A minibinder for a bacterial TOBE domain-containing protein

The binder covers a patch of strands, loops and a little helix on a bacterial TOBE domain-containing protein, where hydrophobic side chains lie among serines and charged groups, mostly acidic. All structures and binding outcomes here are computed, not measured.

Target sequence: MNILKGEIENIKVSGSLSLVHINVLKTRISAIVIDTPKTEPFLKIGNNIDVVFKETEVIIGKGIHHNISMQNKFIGNILSIESRDLLSKLVVNTSVGKITSIITTNAVKQLELEIGTEVTAMVKTNEIMLSE

Starting binder, 75 residues: GRREYRRTRTLETGEVVTFTFIPDGELVGVHVSDASGKVRYRFVLDARLEEDDEPLLRRLVYEAARRLDLRLRPQ

A model of the two together, with the target as the first chain:
Amino acid sequence: MNILKGEIENIKVSGSLSLVHINVLKTRISAIVIDTPKTEPFLKIGNNIDVVFKETEVIIGKGIHHNISMQNKFIGNILSIESRDLLSKLVVNTSVGKITSIITTNAVKQLELEIGTEVTAMVKTNEIMLSE
Amino acid sequence: GRREYRRTRTLETGEVVTFTFIPDGELVGVHVSDASGKVRYRFVLDARLEEDDEPLLRRLVYEAARRLDLRLRPQ
Repeated sequence: MNILKGEIENIKVSGSLSLVHINVLKTRISAIVIDTPKTEPFLKIGNNIDVVFKETEVIIGKGIHHNISMQNKFIGNILSIESRDLLSKLVVNTSVGKITSIITTNAVKQLELEIGTEVTAMVKTNEIMLSE
Repeated sequence: GRREYRRTRTLETGEVVTFTFIPDGELVGVHVSDASGKVRYRFVLDARLEEDDEPLLRRLVYEAARRLDLRLRPQ
């Protein structure tokens, strides 16, 4: 489980949906919740919040430029790769801290990922969990 | 128009999972609360609820528990 400590910096509301922008070490993270500031007093600019997401939901793109709809991107370098037959666990050093990803070992091979490779770790807005 | 509606289930470990459904939405809101009633996690899952769909609710409980891994248990 990836856990990043952040602060709510903006909330855009549409009906019952909120797009929440969280600042984590000068990086903006976006999350979708079905909560609004009117129904959930916790959703307030300036509040501290943990950003939580599963290692299996982290996509790895080789390089730093990706024309893709992913809003949460963390550029960094691979610190470690632990490969098993089908699955590999990668740790990426980024400006927001270490991010762990679990992808297929075939993806590691096809992308030729190694320790030191520059990558972008990515996670969808709807895969983010918010924790008080 | 149709309104939001909620469904609640209690996990074996005592956590309370509340699902909020939006009419014609593709996402369901999820709150996971501890035994005191404090919401500990907020997120969304991909689902549309058709009327009285208990198999869907059971699947959503499983998905919510799986998404949280062991994060709810150690404390």

The binder's fourth strand pairs with the target through a backbone hydrogen bond from Arg42 to target Leu130, and its Val44 rests on target Ile32, Val33, Ile34 and Asn126. The binder's helix meets target Lys54, Glu127 and Met129. Each step modifies the running best, and only improvements carry forward.

Step 1 swaps binder Arg42 to Ala and Leu68 to Ala. Arg42 forms salt bridges with target Asp35, Glu40 and Glu132, while Leu68 touches target Met129. After these swaps, the binder is predicted to bind more loosely. Ala42 keeps the backbone bond and meets target Phe42, but Ala68 hardly reaches the target. Lost charge pairing and lost packing may both contribute.

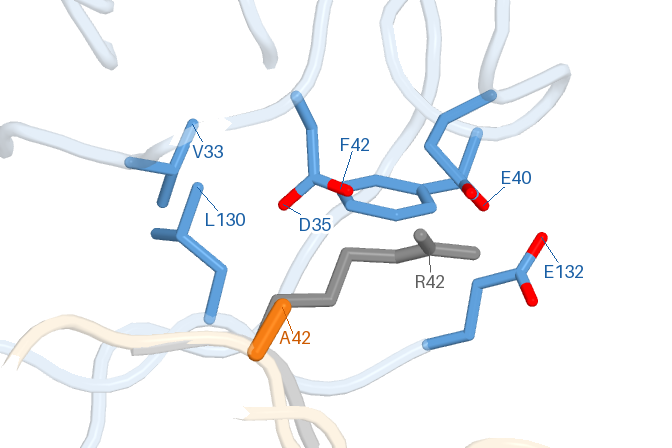
Arg42 to Ala near target Asp35, Glu40 and Glu132, with the old side chain gray, the new one orange and target residues blue. Each close-up shows one of several predicted models, with close polar atoms joined by dashes; the text counts only contacts that most of the models share.

Step 2 swaps Arg66 to Asp and Arg67 to Lys in the binder's helix. Arg66 makes a backbone hydrogen bond to target Lys54, with their positive charges close, and Arg67 contacts target Glu127 and Met129. For this binder, the pair helps predicted binding and is kept. Asp66 adds a salt bridge to target Lys54, while Lys67 pairs with target Glu57 and contacts Met129 and the Glu127 backbone. Relief of charge repulsion is a plausible reason.

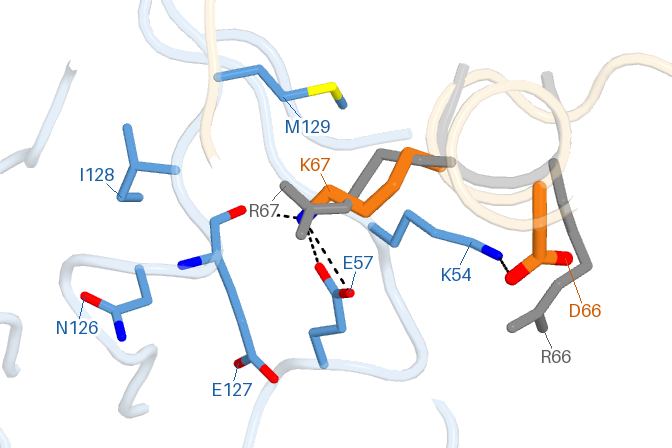
Arg66 to Asp and Arg67 to Lys near target Lys54, Glu57, Glu127 and Met129.

Step 3 swaps Asp24 to Tyr and Leu27 to Tyr, on the binder's second and third strands. Asp24 has no stable contact, and Leu27 grazes target Leu17, Ile32, Ile34 and Asn126. The result is a computed improvement, and both swaps carry forward. Tyr24 lies against target Ser16, Leu17 and Ile34 and hydrogen-bonds to the Ser14 backbone, whereas Tyr27 only brushes target Asn126. Binder Glu4 and Ile22 leave target Ser16, and Lys67 shifts its salt bridge to target Glu127. The gain may come from a ring covering partly hydrophobic surface.

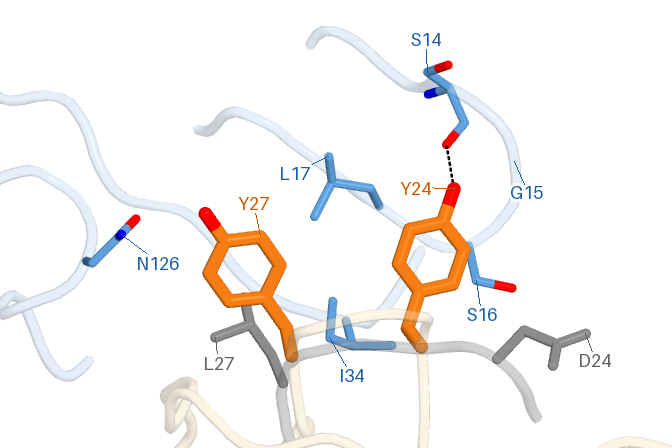
Asp24 to Tyr and Leu27 to Tyr near target Ser16, Leu17, Ile34 and Asn126, with the old binder overlaid on the new pose.

Step 4 swaps Arg2 to Val and Lys38 to Gly, both in binder loops. Arg2 hydrogen-bonds to the target's Ile34 backbone, and Lys38 skims target Glu132. The swaps are expected to leave the complex about as strong. Val2 grazes target Ser16 and Gly38 has no partner, so the old contacts seem dispensable.

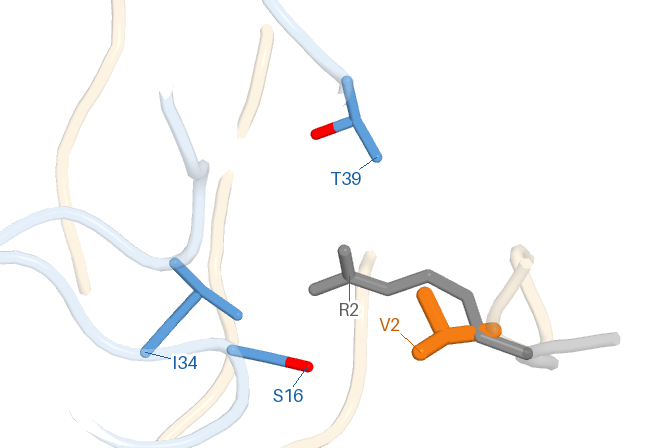
Arg2 to Val near target Ser16, Ile34 and Thr39.

Step 5 swaps binder Arg2 to Tyr and Tyr24 to Ile. Both old residues contact target Ile34, with Tyr24 also reaching Ser14, Ser16 and Leu17. The computed verdict is strongly detrimental. Tyr2 makes no lasting contact, and Ile24 retains only target Ser16 and Ile34. Since Arg2 was replaceable before, losing the ring at 24 is the likelier cause.

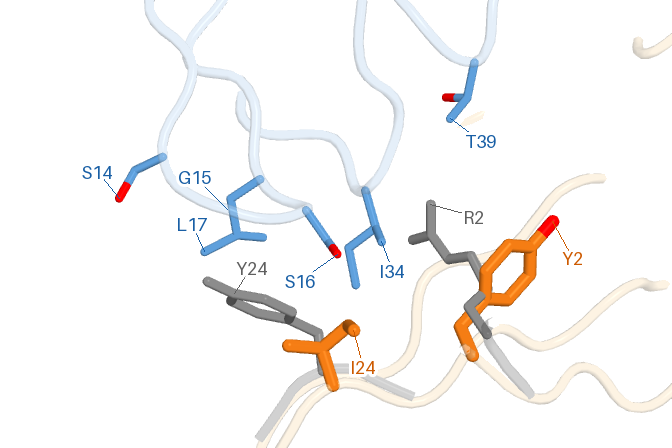
Tyr24 to Ile and Arg2 to Tyr near target Ser14, Ser16, Leu17 and Ile34.

Step 6 swaps binder Lys67 to His and Leu68 to Ile. Both old residues touch target Met129, and Lys67 pairs with target Glu127. Afterwards, the binder is predicted to bind much more loosely. Both still reach Met129, but the salt bridge disappears, and binder Tyr24 and Val44 lose some contacts. Short, mostly neutral histidine probably serves the glutamate poorly, and isoleucine's branching may disturb the fit.

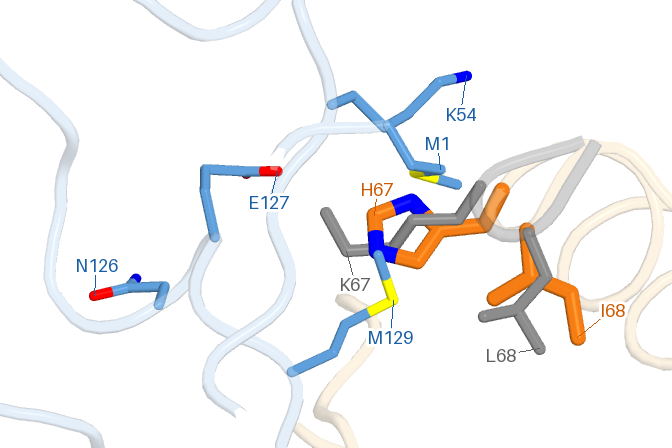
Lys67 to His and Leu68 to Ile near target Glu127 and Met129.

Step 7 swaps binder Thr8 to Val and Lys67 to Arg. Thr8, on the first strand, has no target partner, while Lys67 contacts target Glu127 and Met129. The pair is neutral for modelled binding. Val8 remains unengaged, and Arg67 keeps both partners while bonding to the target's Asn126 backbone. Either long, positive side chain appears to fit.

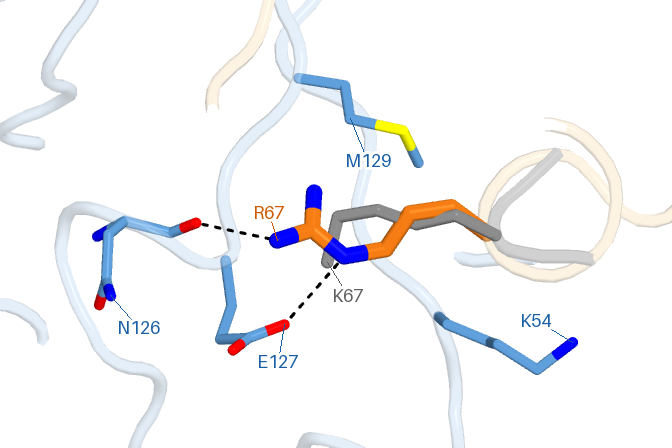
Lys67 to Arg near target Asn126, Glu127 and Met129.

Step 8 swaps binder Ala47 to Ser, in a loop without stable target contact, and Lys67 to Arg, beside target Glu127 and Met129. The prediction shows little change from the running best. Ser47 finds no partner and Arg67 behaves as before, which suggests that conserving length and charge suffices.

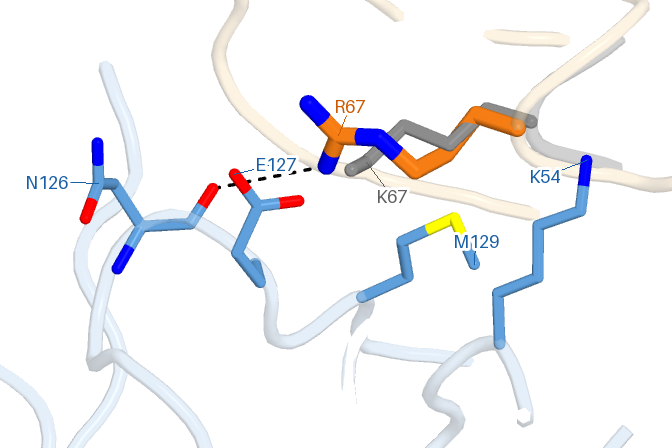
Lys67 to Arg with target Lys54, Asn126, Glu127 and Met129.

Step 9 swaps binder Tyr24 to Arg and Tyr41 to Phe. Tyr24 covers the patch around target Leu17, and Tyr41, on the fourth strand, touches target Ser131. The swaps are expected to weaken the complex. Arg24 bonds to target Ser16 and touches Ile34 but loses Ser14 and Leu17, while Phe41 adds target Val52. Arginine probably covers the patch less well than a ring.

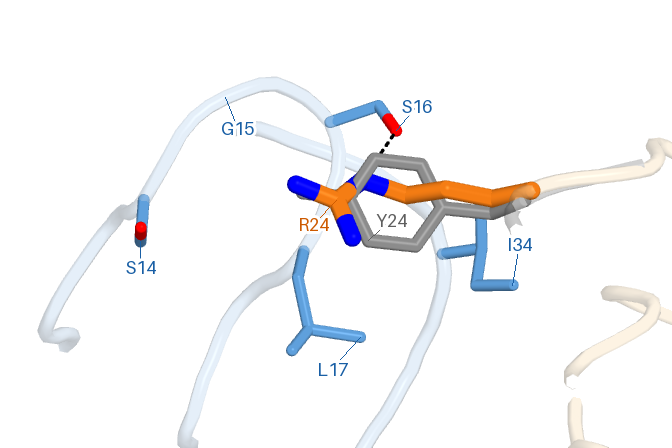
Tyr24 to Arg near target Ser16, Leu17 and Ile34.

Step 10 swaps binder Arg2 to Ala and Lys67 to Arg. The old residues engage the target's Ile34 backbone and Glu127, respectively. The computed effect is inconsequential. Ala2 loses contact, and Arg67 meets target Asn126 and Met129, this time without the salt bridge. Again Arg2 seems to contribute little.

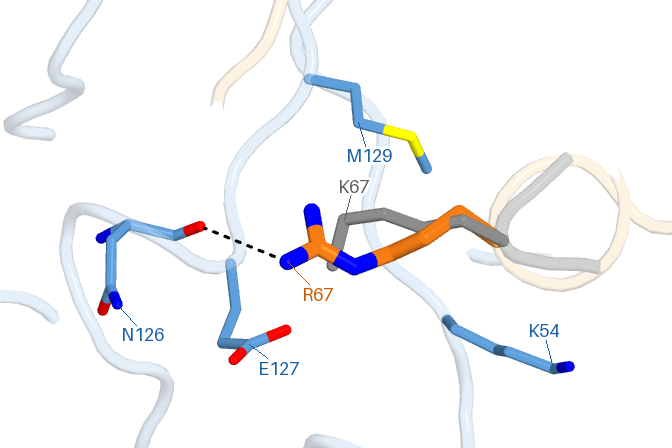
Lys67 to Arg beside target Asn126, Glu127 and Met129.

Step 11 swaps binder Tyr41 to Lys and Lys67 to Val. Tyr41 rests on target Ser131, and Lys67 on target Glu127 and Met129. After these swaps, predicted binding is far looser. The binder cannot be placed reliably, so no contacts explain the loss, though valine lacks lysine's reach and charge.

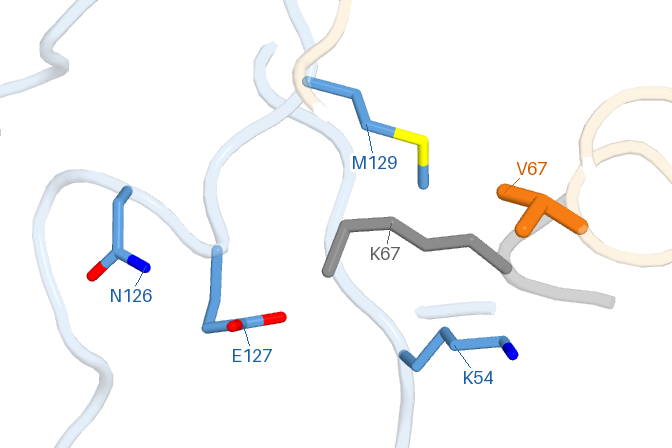
Lys67 to Val with target Glu127 and Met129.

Step 12 swaps binder Lys38 to Arg and Lys67 to Arg. The first lysine grazes target Glu132, and the second pairs with target Glu127. For this binder, the pair is predicted to be neutral. Arg38 has no lasting contact, while Arg67 engages target Asn126, Glu127 and Met129, apparently doing lysine's job.

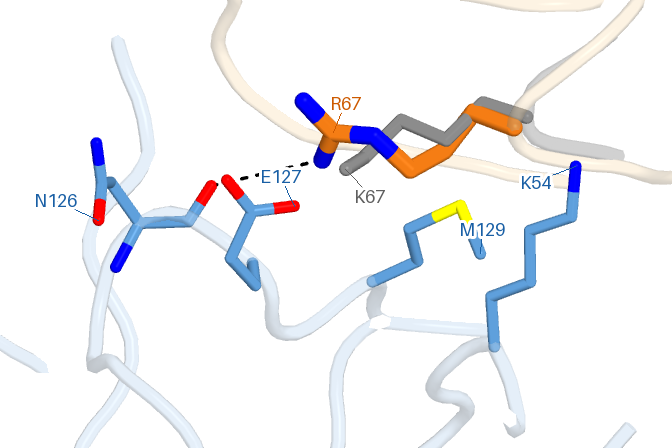
Lys67 to Arg alongside target Asn126, Glu127 and Met129.

Step 13 swaps binder His31 to Tyr and Leu68 to Ser. His31, on the third strand, hydrogen-bonds to target Asp35, and Leu68 leans on target Met129. The result is a large computed regression. Tyr31 preserves the Asp35 contacts, but Ser68 scarcely reaches Met129, and among other shifts binder Lys67 trades target Glu127 for Glu57. Lost hydrophobic packing at 68 is a likely cause, though the swaps are not separated.

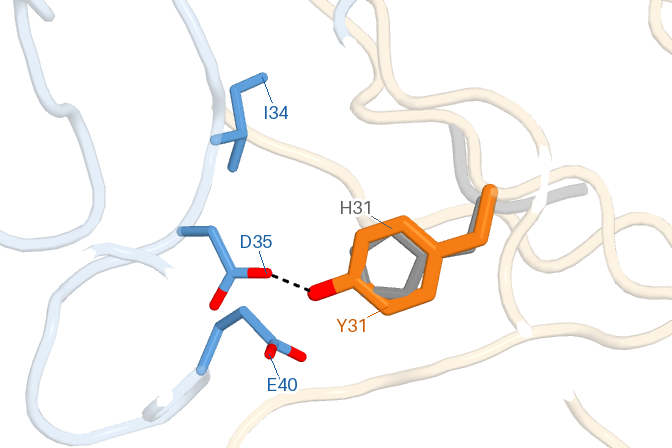
His31 to Tyr near target Ile34, Asp35 and Glu40.

Step 14 swaps binder Tyr24 to Met and Arg42 to Met. Tyr24 spans target Ser14, Ser16, Leu17 and Ile34, and Arg42 pairs with target Glu40 and Glu132. The swaps are expected to weaken the complex greatly. Met24 loses both serines, while Met42 keeps the backbone bond and touches target Val33, Glu40, Phe42 and Leu43. This extra packing apparently cannot replace the ring and salt bridges together.

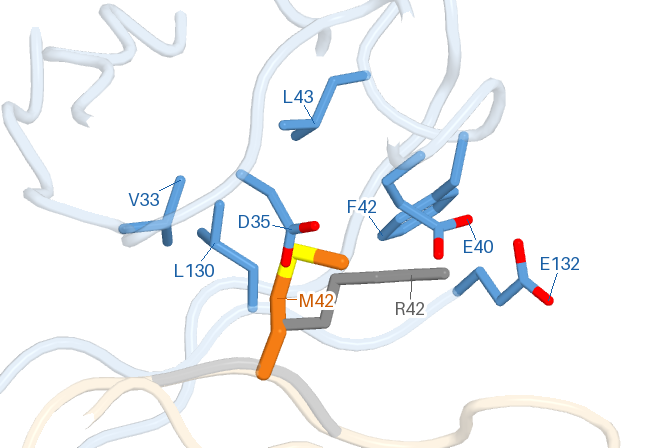
Arg42 to Met near target Val33, Glu40, Phe42, Leu43 and Glu132.

Step 15 swaps binder Arg40 to Leu and Asp66 to Gly. Their backbones bond to target Ser131 and Lys54, respectively, and Asp66 also forms a salt bridge with that lysine. The modelled effect is negligible. Both backbone bonds survive, and the salt bridge goes. This suggests that step 2 owes more to removing repulsion than to adding attraction.

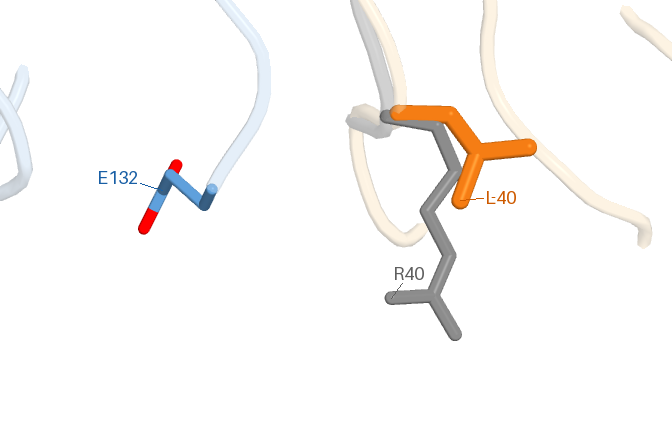
Arg40 to Leu near target Glu132.

Step 16 swaps binder Tyr24 to Phe and Tyr41 to Leu. Tyr24 bonds to the target's Ser14 backbone, and Tyr41 touches target Ser131. Afterwards, the binder is predicted to bind more loosely. Phe24 keeps the ring packing without that bond, Leu41 adds target Val52, and binder Asp66 loses its salt bridge. Either the missing hydroxyl at 24 or the missing tyrosine at 41 could be responsible.

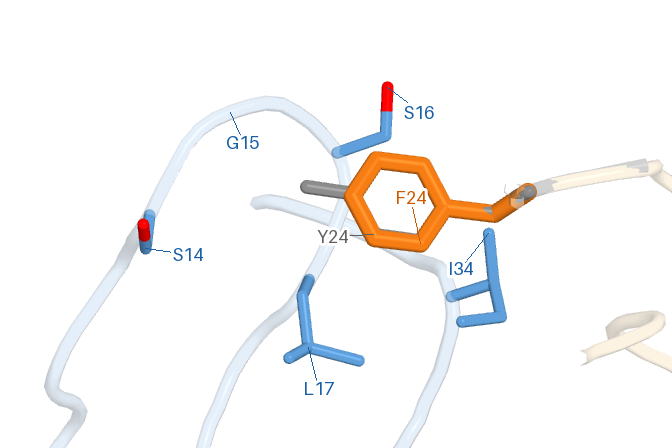
Tyr24 to Phe near target Ser14, Ser16, Leu17 and Ile34.

Step 17 swaps binder Arg2 to Trp and Lys67 to Trp. Arg2 contacts target Ile34, and Lys67 contacts target Glu127 and Met129. The pair severely hinders predicted binding. No dependable arrangement of the complex emerges, so a poor fit of bulky, uncharged tryptophan at 67 is only a guess.

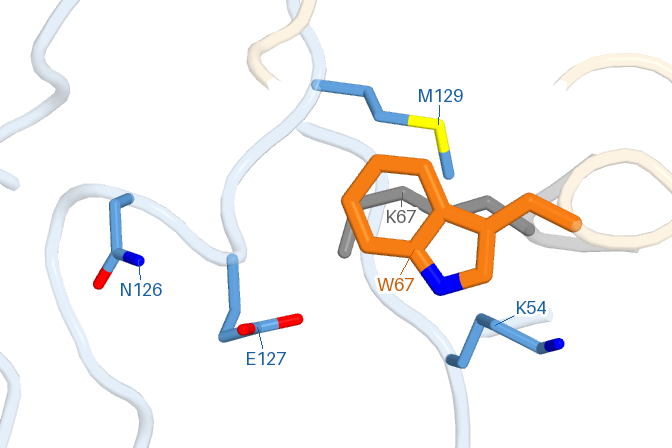
Lys67 to Trp with target Glu127 and Met129.

Step 18 swaps binder Tyr27 to Leu and Tyr62 to Glu. Tyr27 brushes target Asn126, and Tyr62, in the helix, has no stable target contact. The result is a predicted improvement on the running best, and both swaps are kept. Leu27 likewise brushes Asn126, Glu62 has no partner, and binder Tyr24 loses its bond to target Ser14. These contacts do not explain the gain.

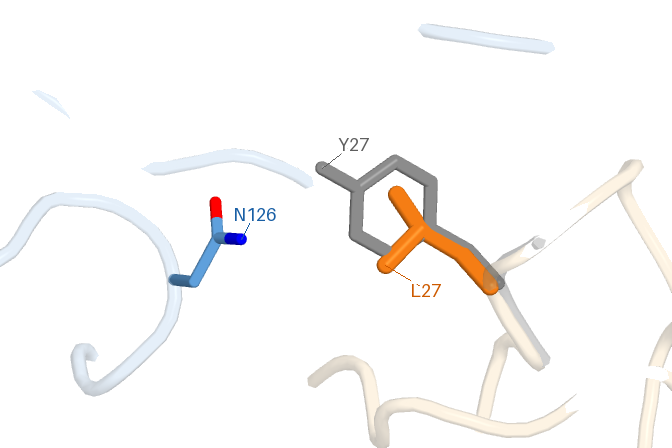
Tyr27 to Leu near target Asn126.

This is the best design overall, predicted to bind far better than the start. It carries Asp24 to Tyr, Tyr62 to Glu, Arg66 to Asp and Arg67 to Lys, with Leu27 restored.

Final binder: GRREYRRTRTLETGEVVTFTFIPYGELVGVHVSDASGKVRYRFVLDARLEEDDEPLLRRLVEEAADKLDLRLRPQ

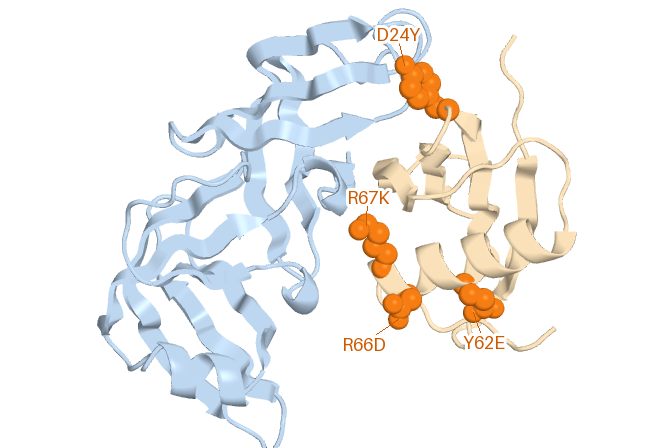
The final complex, with the target pale blue, the binder pale orange and side chains that differ from the start as orange spheres.

Against this target, the predictions favor a paired binder strand with Tyr41 against target Ser131, Arg42 among the target's glutamates, and hydrophobic residues at the untested positions 43 and 44. They favor tyrosine at binder position 24 over target Ser16, Leu17 and Ile34. In the binder's helix, they favor lysine or arginine at 67 beside target Glu127, leucine at 68 against target Met129, and an acidic or neutral residue at 66 near target Lys54.

Binder positions 2, 8, 38, 40 and 47 tolerate at least some swaps. The predictions disfavor positive charge at 66, uncharged residues at 42 or 67, and replacing Tyr24, Tyr41 or Leu68. Because the swaps come in pairs, each single-position preference remains an inference.